# Reshaping a nanobody against a Rieske domain protein

The target is a Rieske domain-containing protein from Chloroflexota: MKNPTNEFELISFEELKRRKVATFEFRSPSFGLHDIAVFWDGTNVYALENACPHLFGALSDGIVRSGEVSCPLHGAMFDLATGKCTDSYTIDTTSYGIEVREGMVWVSAPEESRA

The starting binder is a nanobody, numbered sequentially along its chain: EVQLVESGGGLVQPGRSLTLSCAASGFTYEVISMGWYRQAPGKQRELVAAIEGEETDYADSVKGRFTISRDNAKNSIYLQMNSLRPEDTALYYCARGLRVSPHRTRIVWGQGTQVTVSS

This is the structural model for those sequences.
């Protein structure tokens, strides 16, 4: 169940399309700081945790191909939509809900119980 | 919940050394990777060094000068910074990558410790 404070306006869609990849920091009430990479691949927008689980390689510096991004450090491949590590090099990362509304890109933090 | 506290920053002259420490408390999750980031004014946060098990990686700008290490008994990581240069001036953060569910990770960040290298 989504919390209304769990959605964040990031950037205009036109600017994202121009940049193709951008990073954002935002803070959610339950989990503190998030650092995400947002991708425009020509058709869809996607958002992932920017730091690869393996040694924190920045996915925003990775190569996007065929719905996946490769980590620049060791080449771990992640599905942009789901965060699944498709080559099993490391564990899955976190994908974020993302959509375009009224010309702006919005992100939703993943739902997680408070400890 | 995991809390990270950095220490060891300060003002030092070029060519000198510092050791940063980061202690963690309140942990309930499997730790995947740990590391140090830095951010200078007006610049993007950048990874400095990371460790996972015995595997390490370093930013090119610090290779041969900085060493990351861990002490699992103290639940801590360290950054030994030798031959410091003015361009190493930044706020230094430690970070932990935690497995918070079978298919999700989360990065937890410290508040940072300032390192200033100036004559």
């Amino acid at each position: 169940m989504k919390n209304p404070t769990n959605e964040f306006e990031l950037i205009s869609f036109e600017e994202l399309k121009r940049r193709k990849v951008a990073t954002f920091e935002f803070r959610s009430p339950s989990f503190g700081l998030h650092d995400i990479a947002v991708f425009w691949d020509g058709t869809n927008v996607y958002a992932l945790e920017n730091a690869c689980p393996h040694l924190f390689g920045a996915l925003s510096d990775g190569i996007v191909r065929s719905g996946e991004v490769s980590c620049p450090l060791h080449g771990a491949m992640f599905d942009l939509a789901t965060g699944k590590c498709t080559d099993s090099y490391t564990i899955d990362t976190t994908s974020y809900g993302i959509e375009v509304r009224e010309g702006m890109v919005w992100v939703s933090a993943p739902e997680e119980s408070r400890a | 919940e995991v809390q990270l506290v950095e220490s060891g920053g300060g003002l030092v002259q070029p060519g000198r050394s510092l050791t940063l420490s980061c202690a963690a408390s309140g942990f309930t999750y499997e730790v995947i990777s740990m590391g140090w980031y830095r951010q200078a004014p007006g610049k993007q946060r950048e990874l400095v060094a990371a460790i996972e098990g015995e595997e390490t990686d370093y930013a090119d700008s610090v290779k041969g000068r900085f060493t990351i290490s861990r002490d699992n008994a103290k639940n801590s990581i360290y950054l030994q910074m030798n031959s410091l240069r003015p361009e190493d001036t930044a706020l230094y953060y430690c970070a932990r990558g935690l497995r918070v569910s079978p298919h999700r990770t989360r990065i937890v960040w410290g508040q940072g410790t300032q390192v200033t290298v100036s004559s």

All structures and outcomes here are computed predictions, and none has been confirmed by experiment.

## CDR2 and CDR3

What does Glu52Arg/Arg106Ser do to the starting design, our first template? Predicted affinity decreases sharply. In CDR2, Glu52 hydrogen-bonds to target His54 and rests against Leu55, whereas arginine leans on His54 and bonds to target Thr90. In CDR3, serine gives up Arg106's contact with target Phe31. Other contacts disappear too, including a hydrogen bond from binder Ser33, but neither substitution can be blamed alone.

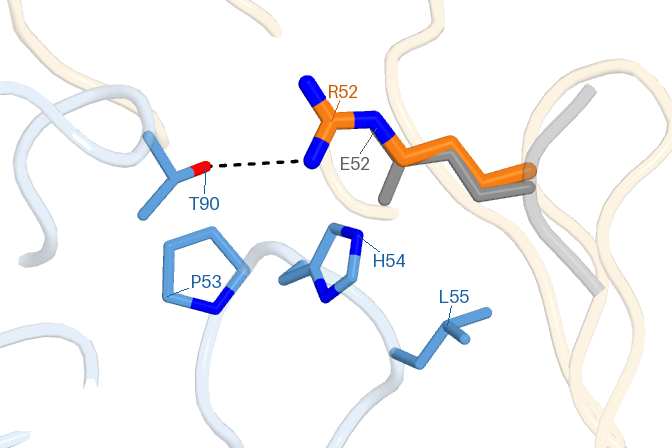
Glu52Arg beside target His54, Leu55 and Thr90, with the old side chain gray, the new one orange and target residues blue. These views use one predicted model apiece and draw its polar contacts as dashes; only those that persist from model to model count as bonds in the text.

How does Arg96Val, at the base of CDR3, fare? Predicted affinity is essentially unchanged, and the template stays. Both side chains only graze target Phe56, so there is probably little to gain or lose.

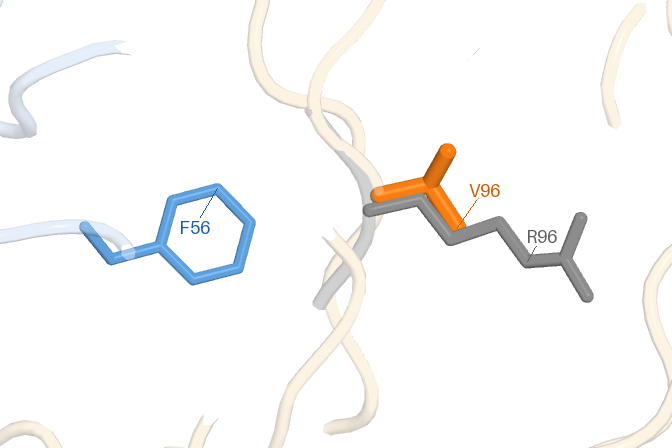
Arg96Val near target Phe56.

What about Glu55Lys/Arg99Met, spanning CDR2 and CDR3? The pair decreases predicted affinity. Lysine loses Glu55's hydrogen bond to target His54 and keeps only a glancing contact with target Leu55, whose backbone now bonds to binder Glu52. Methionine lies against target Ile91, as Arg99 does. The cost could come from the lost bond or from either change in charge.

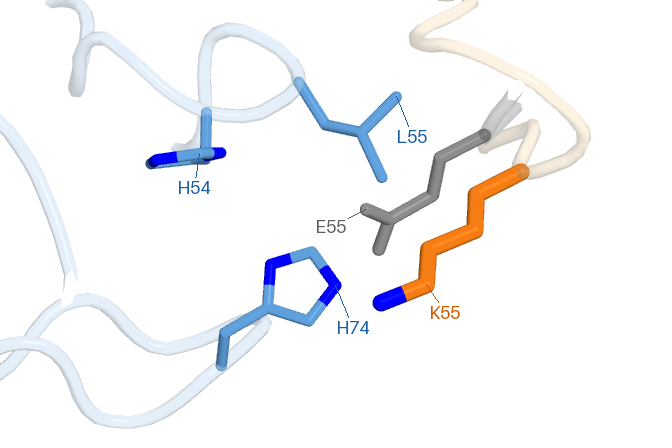
Glu55Lys with target His54, Leu55 and His74.

## CDR1 and the target loop around Phe56

What happens with Ser33Lys/Thr105Ile, in CDR1 and CDR3? There is a large decrease in predicted affinity. In the template, Ser33 hydrogen-bonds to the backbone of target Pro53 and Leu55, while Thr105 sits against target Pro53 and Ile91. The variant cannot be placed reliably, so its contacts are unknown, though a long, charged lysine may fit poorly in serine's space.

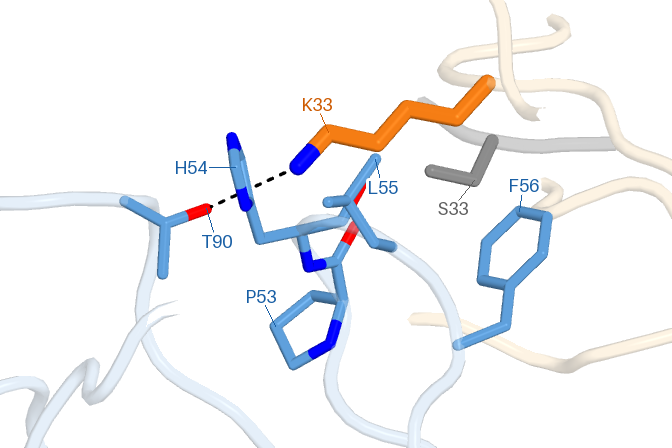
Ser33Lys with target Pro53, Leu55 and Phe56.

And Ser33Leu on its own? Predicted affinity decreases. Leucine touches target Pro53, Leu55 and Phe56, but it has no hydroxyl to make serine's bonds to the backbone. Binder Ile32 also loses target Pro53, and binder Asp57 loses target Leu73. Despite its hydrophobic surroundings, this position appears to suit a small polar residue.

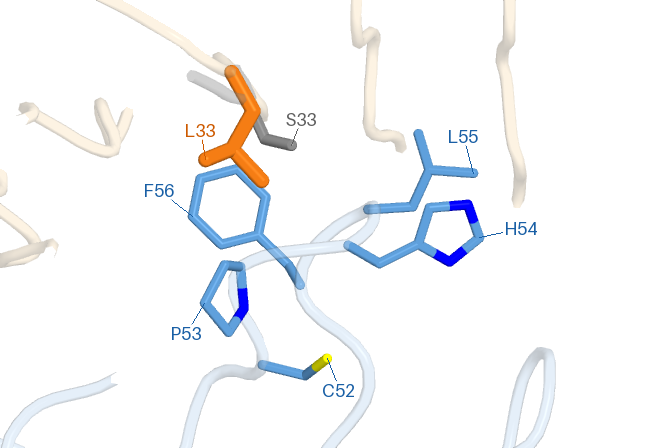
Ser33Leu beside the target stretch from Cys52 to Phe56.

## CDR3 between target Phe31 and Thr94

Does Arg104Lys in CDR3 make a difference? Predicted affinity holds about level, and the substitution is left behind. Arginine's hydrogen bond to the backbone of target Glu111 gives way to faint contacts with Asp92 and Thr94, suggesting that the bond contributes little.

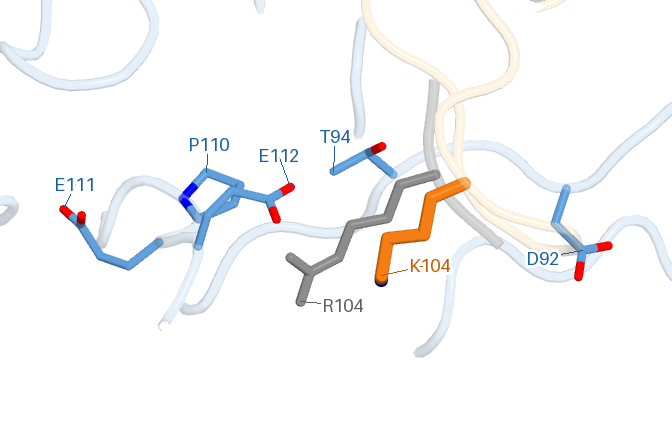
Arg104Lys with target Asp92, Thr94 and Glu111.

What comes of Arg104Pro/Ile107Val in the same loop? Predicted affinity increases, and this variant becomes the template. Proline gives up the bond to target Glu111 and settles against Asp92, Thr93 and Thr94. Valine, smaller than isoleucine, keeps target Glu49 but loses Ala51 and Phe56. Proline's ring may both fill space and steady the loop, although this round does not separate the two substitutions.

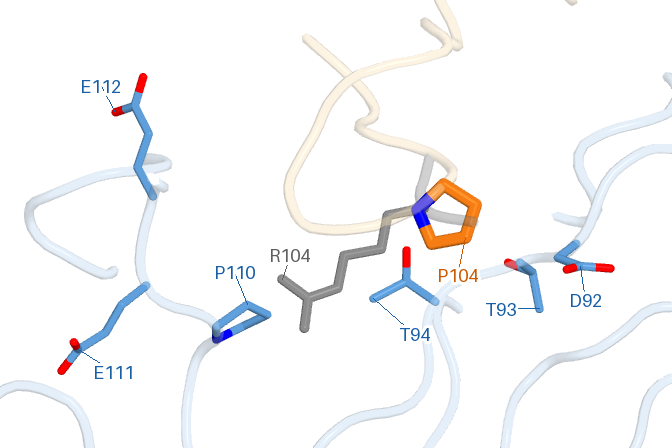
Arg104Pro with target Asp92, Thr93, Thr94 and Glu111.

How does CDR3 respond to His103Met/Arg106Lys? The result is an increase in predicted affinity, so both substitutions join the template. His103, which by now lies against target Thr94 and Pro110, gives way to a methionine that also reaches Phe31. Where Arg106 only brushes target Phe31, lysine rests on Phe31 and His34 and hydrogen-bonds to the backbone of target Phe31 and Leu33. A flexible hydrophobic chain suits an aromatic ring, and an amine suits backbone carbonyls. Together they seem to outweigh a lost bond between binder Thr105 and target Thr93.

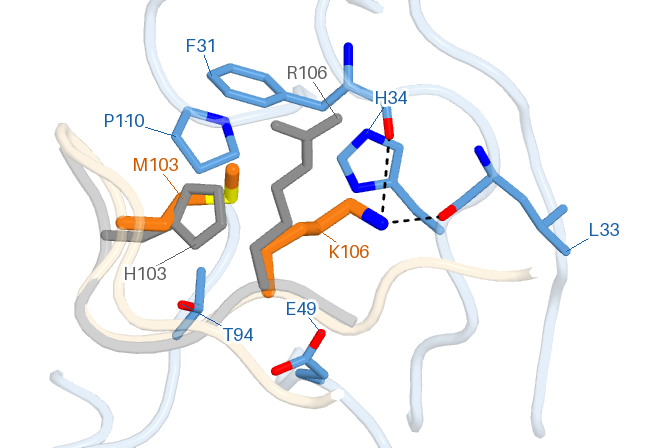
His103Met/Arg106Lys with target Phe31, Leu33, His34, Thr94 and Pro110.

Where does Ala95Lys/Val100Leu, also in CDR3, lead? Predicted affinity decreases steeply. Lys95 keeps alanine's contact with target Phe56 and adds a salt bridge to Glu49, while position 100 touches target Phe31 either way. Binder Lys106 loses target His34, but the contacts hardly explain so large a drop. One possibility is that burying a bulky, charged side chain costs more than the salt bridge returns.

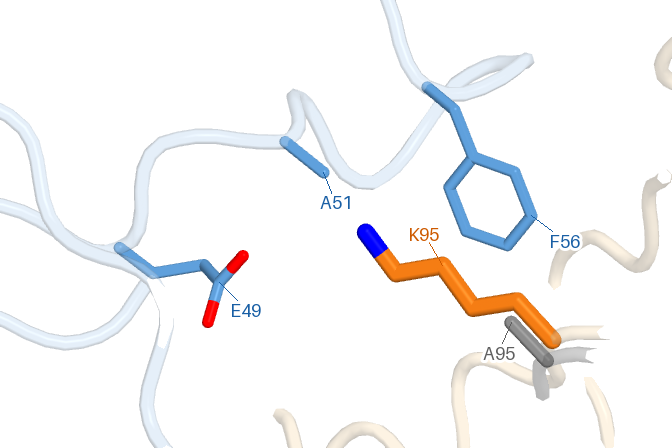
Ala95Lys with target Glu49, Ala51 and Phe56.

What is the effect of Pro104Arg/Lys106Ser? It greatly decreases predicted affinity. Arginine forms a salt bridge with target Glu111 but, of proline's partners, keeps only Thr94. Serine loses lysine's bonds to the backbone of target Phe31 and Leu33 and merely skims Glu49. Binder Pro102 and Met103 also come away from Phe31, which suggests that this stretch of CDR3 fits as a unit.

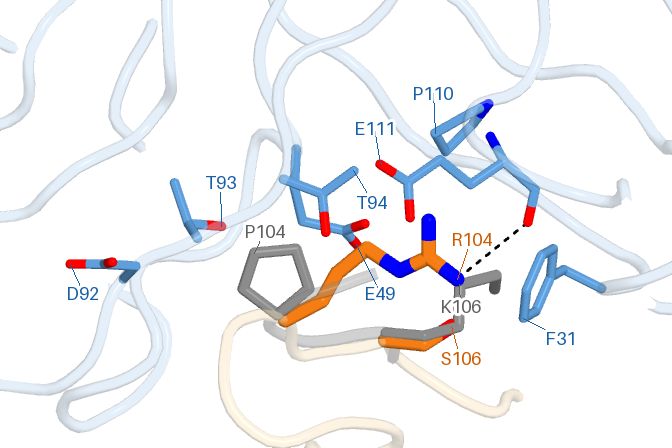
Pro104Arg/Lys106Ser with target Phe31, Glu49, Thr94 and Glu111.

## The start of CDR2 and the middle of CDR3

How does Ala50Thr/Ser101Ile turn out? A large decrease in predicted affinity follows. In the template, Ala50 in CDR2 sits against target Leu55, and Ser101 in CDR3 just reaches target Phe31. Both replacements are larger and branched, so crowding is plausible, but the modelled complex is too uncertain to show it.

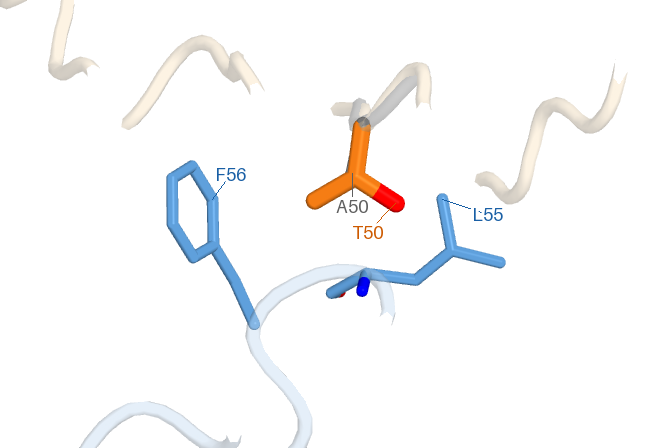
Ala50Thr, with the variant laid onto the template's pose, beside target Leu55 and Phe56.

What if the pair is Ala50Gly/Pro104Glu? Predicted affinity again decreases heavily, with no dependable binding geometry to inspect. Glycine removes the methyl group that meets target Leu55, and glutamate replaces proline's ring with a negative charge where target Asp92 lies close by. Either might hurt, and both allow the backbone more freedom.

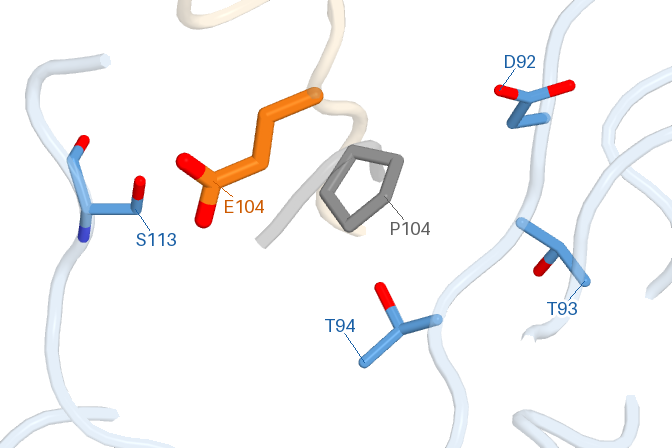
Pro104Glu with target Asp92, Thr93 and Thr94.

## Around target Glu49 and His54

What does Thr105His do in CDR3? It increases predicted affinity and is carried into the template. Histidine keeps threonine's contacts with target Pro53 and Ile91 and its backbone hydrogen bond to Thr94. It lets go of target Thr93 but gains a hydrogen bond to Glu49, while binder Val107 now reaches target Phe56. The gain belongs to this substitution alone, probably because the ring can lie against nonpolar neighbors while bonding to a carboxylate.

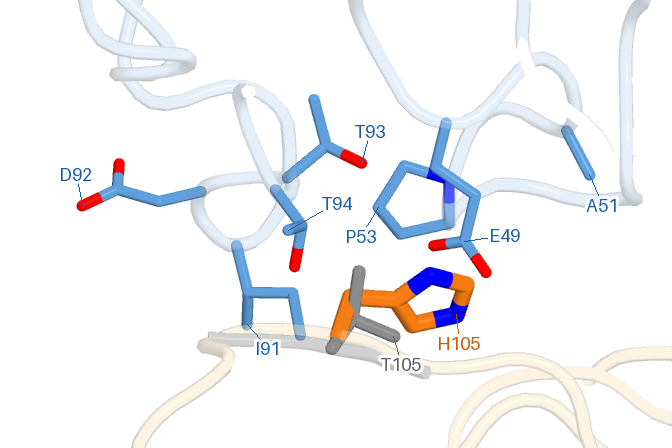
Thr105His with target Glu49, Pro53, Ile91 and Thr94.

How about Glu55Arg/Met103Leu, in CDR2 and CDR3? Predicted affinity scarcely moves, so the template is kept. Arginine loses the hydrogen bond to target His54, while binder Glu52 gains one to the backbone of target Leu55. Leucine retains methionine's contacts with target Phe31 and Pro110, though not Thr94. Both positions seem to have some tolerance, unless opposing effects cancel.

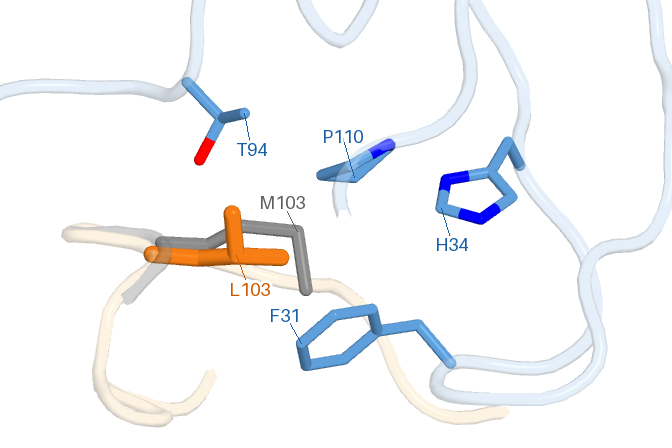
Met103Leu with target Phe31, Thr94 and Pro110.

What follows from Glu52Arg/Pro104Arg in those same loops? Predicted affinity decreases by a wide margin. Arg52 touches target His54 and Leu55 without glutamate's hydrogen bond to His54, and Arg104 trades proline's close fit along target Asp92 to Thr94 for marginal contacts. Each substitution has appeared in another large decrease, but always with a partner, so their shares remain unknown.

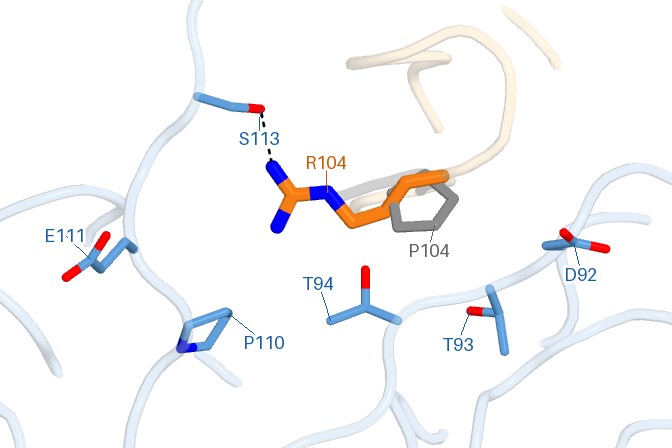
Pro104Arg with target Asp92, Thr93, Thr94 and Ser113.

What does Ala95Arg/Lys106Phe bring to CDR3? It brings a sharp decrease in predicted affinity. Arg95 stays against target Phe56 and adds salt bridges to Asp35 and Glu49, but binder His105 and Val107 lose their hydrogen bonds to that same Glu49. Phenylalanine still meets target Phe31, yet cannot make lysine's bonds to the backbone. The new salt bridges may simply displace more useful interactions.

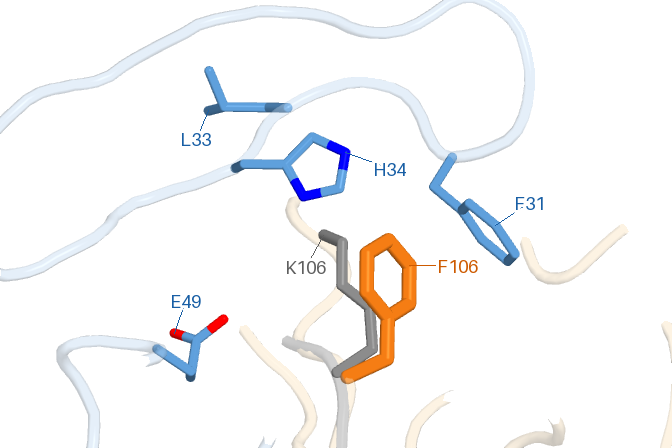
Lys106Phe with target Phe31, Leu33 and His34.

## The whole interface

The best design carries His103Met/Arg104Pro/Thr105His/Arg106Lys/Ile107Val, a continuous run within CDR3. Its interface is modelled with confidence, and its predicted affinity is far above that of the starting nanobody.

Its sequence is: EVQLVESGGGLVQPGRSLTLSCAASGFTYEVISMGWYRQAPGKQRELVAAIEGEETDYADSVKGRFTISRDNAKNSIYLQMNSLRPEDTALYYCARGLRVSPMPHKVVWGQGTQVTVSS

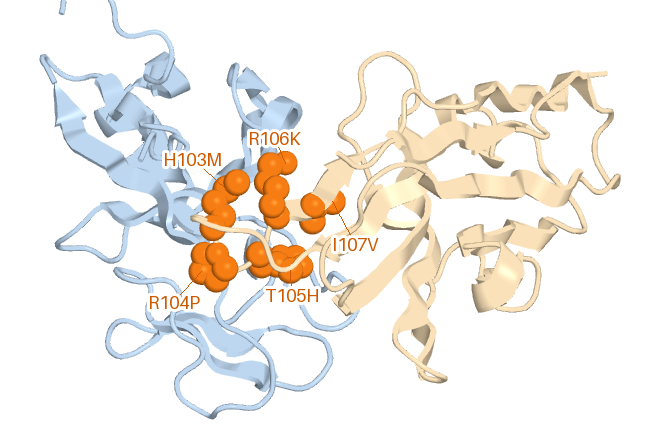
The final complex, with the target pale blue, the binder pale orange and side chains that differ from the start as orange spheres.

The predictions favor a binder that surrounds the target loop from Pro53 to Phe56. Binder Tyr37, Leu47, Ala95 and Val107 give Phe56 a hydrophobic setting, Ala50 meets Leu55, a small polar Ser33 bonds to the loop's backbone, and an acidic Glu52 bonds to His54. Further out, binder Arg45 pairs with target Glu25 and binder Trp109 covers target Leu33, though no round tests these framework residues.

In CDR3, the favored combination is a hydrophobic residue at 103 for target Phe31 and Pro110, proline at 104 along Asp92 to Thr94, histidine at 105 for Glu49, and lysine at 106 for the backbone of Phe31 and Leu33. Only the histidine's benefit is seen in isolation.

The predictions argue against bulk at binder position 33. On the less direct evidence of paired substitutions, they also disfavor arginine at 52, long basic residues at 95, and replacing Ala50, Pro104 or Lys106. Every variant that adds a salt bridge has much lower predicted affinity, so on this surface close fit and well-placed hydrogen bonds appear to count for more than extra charge pairs.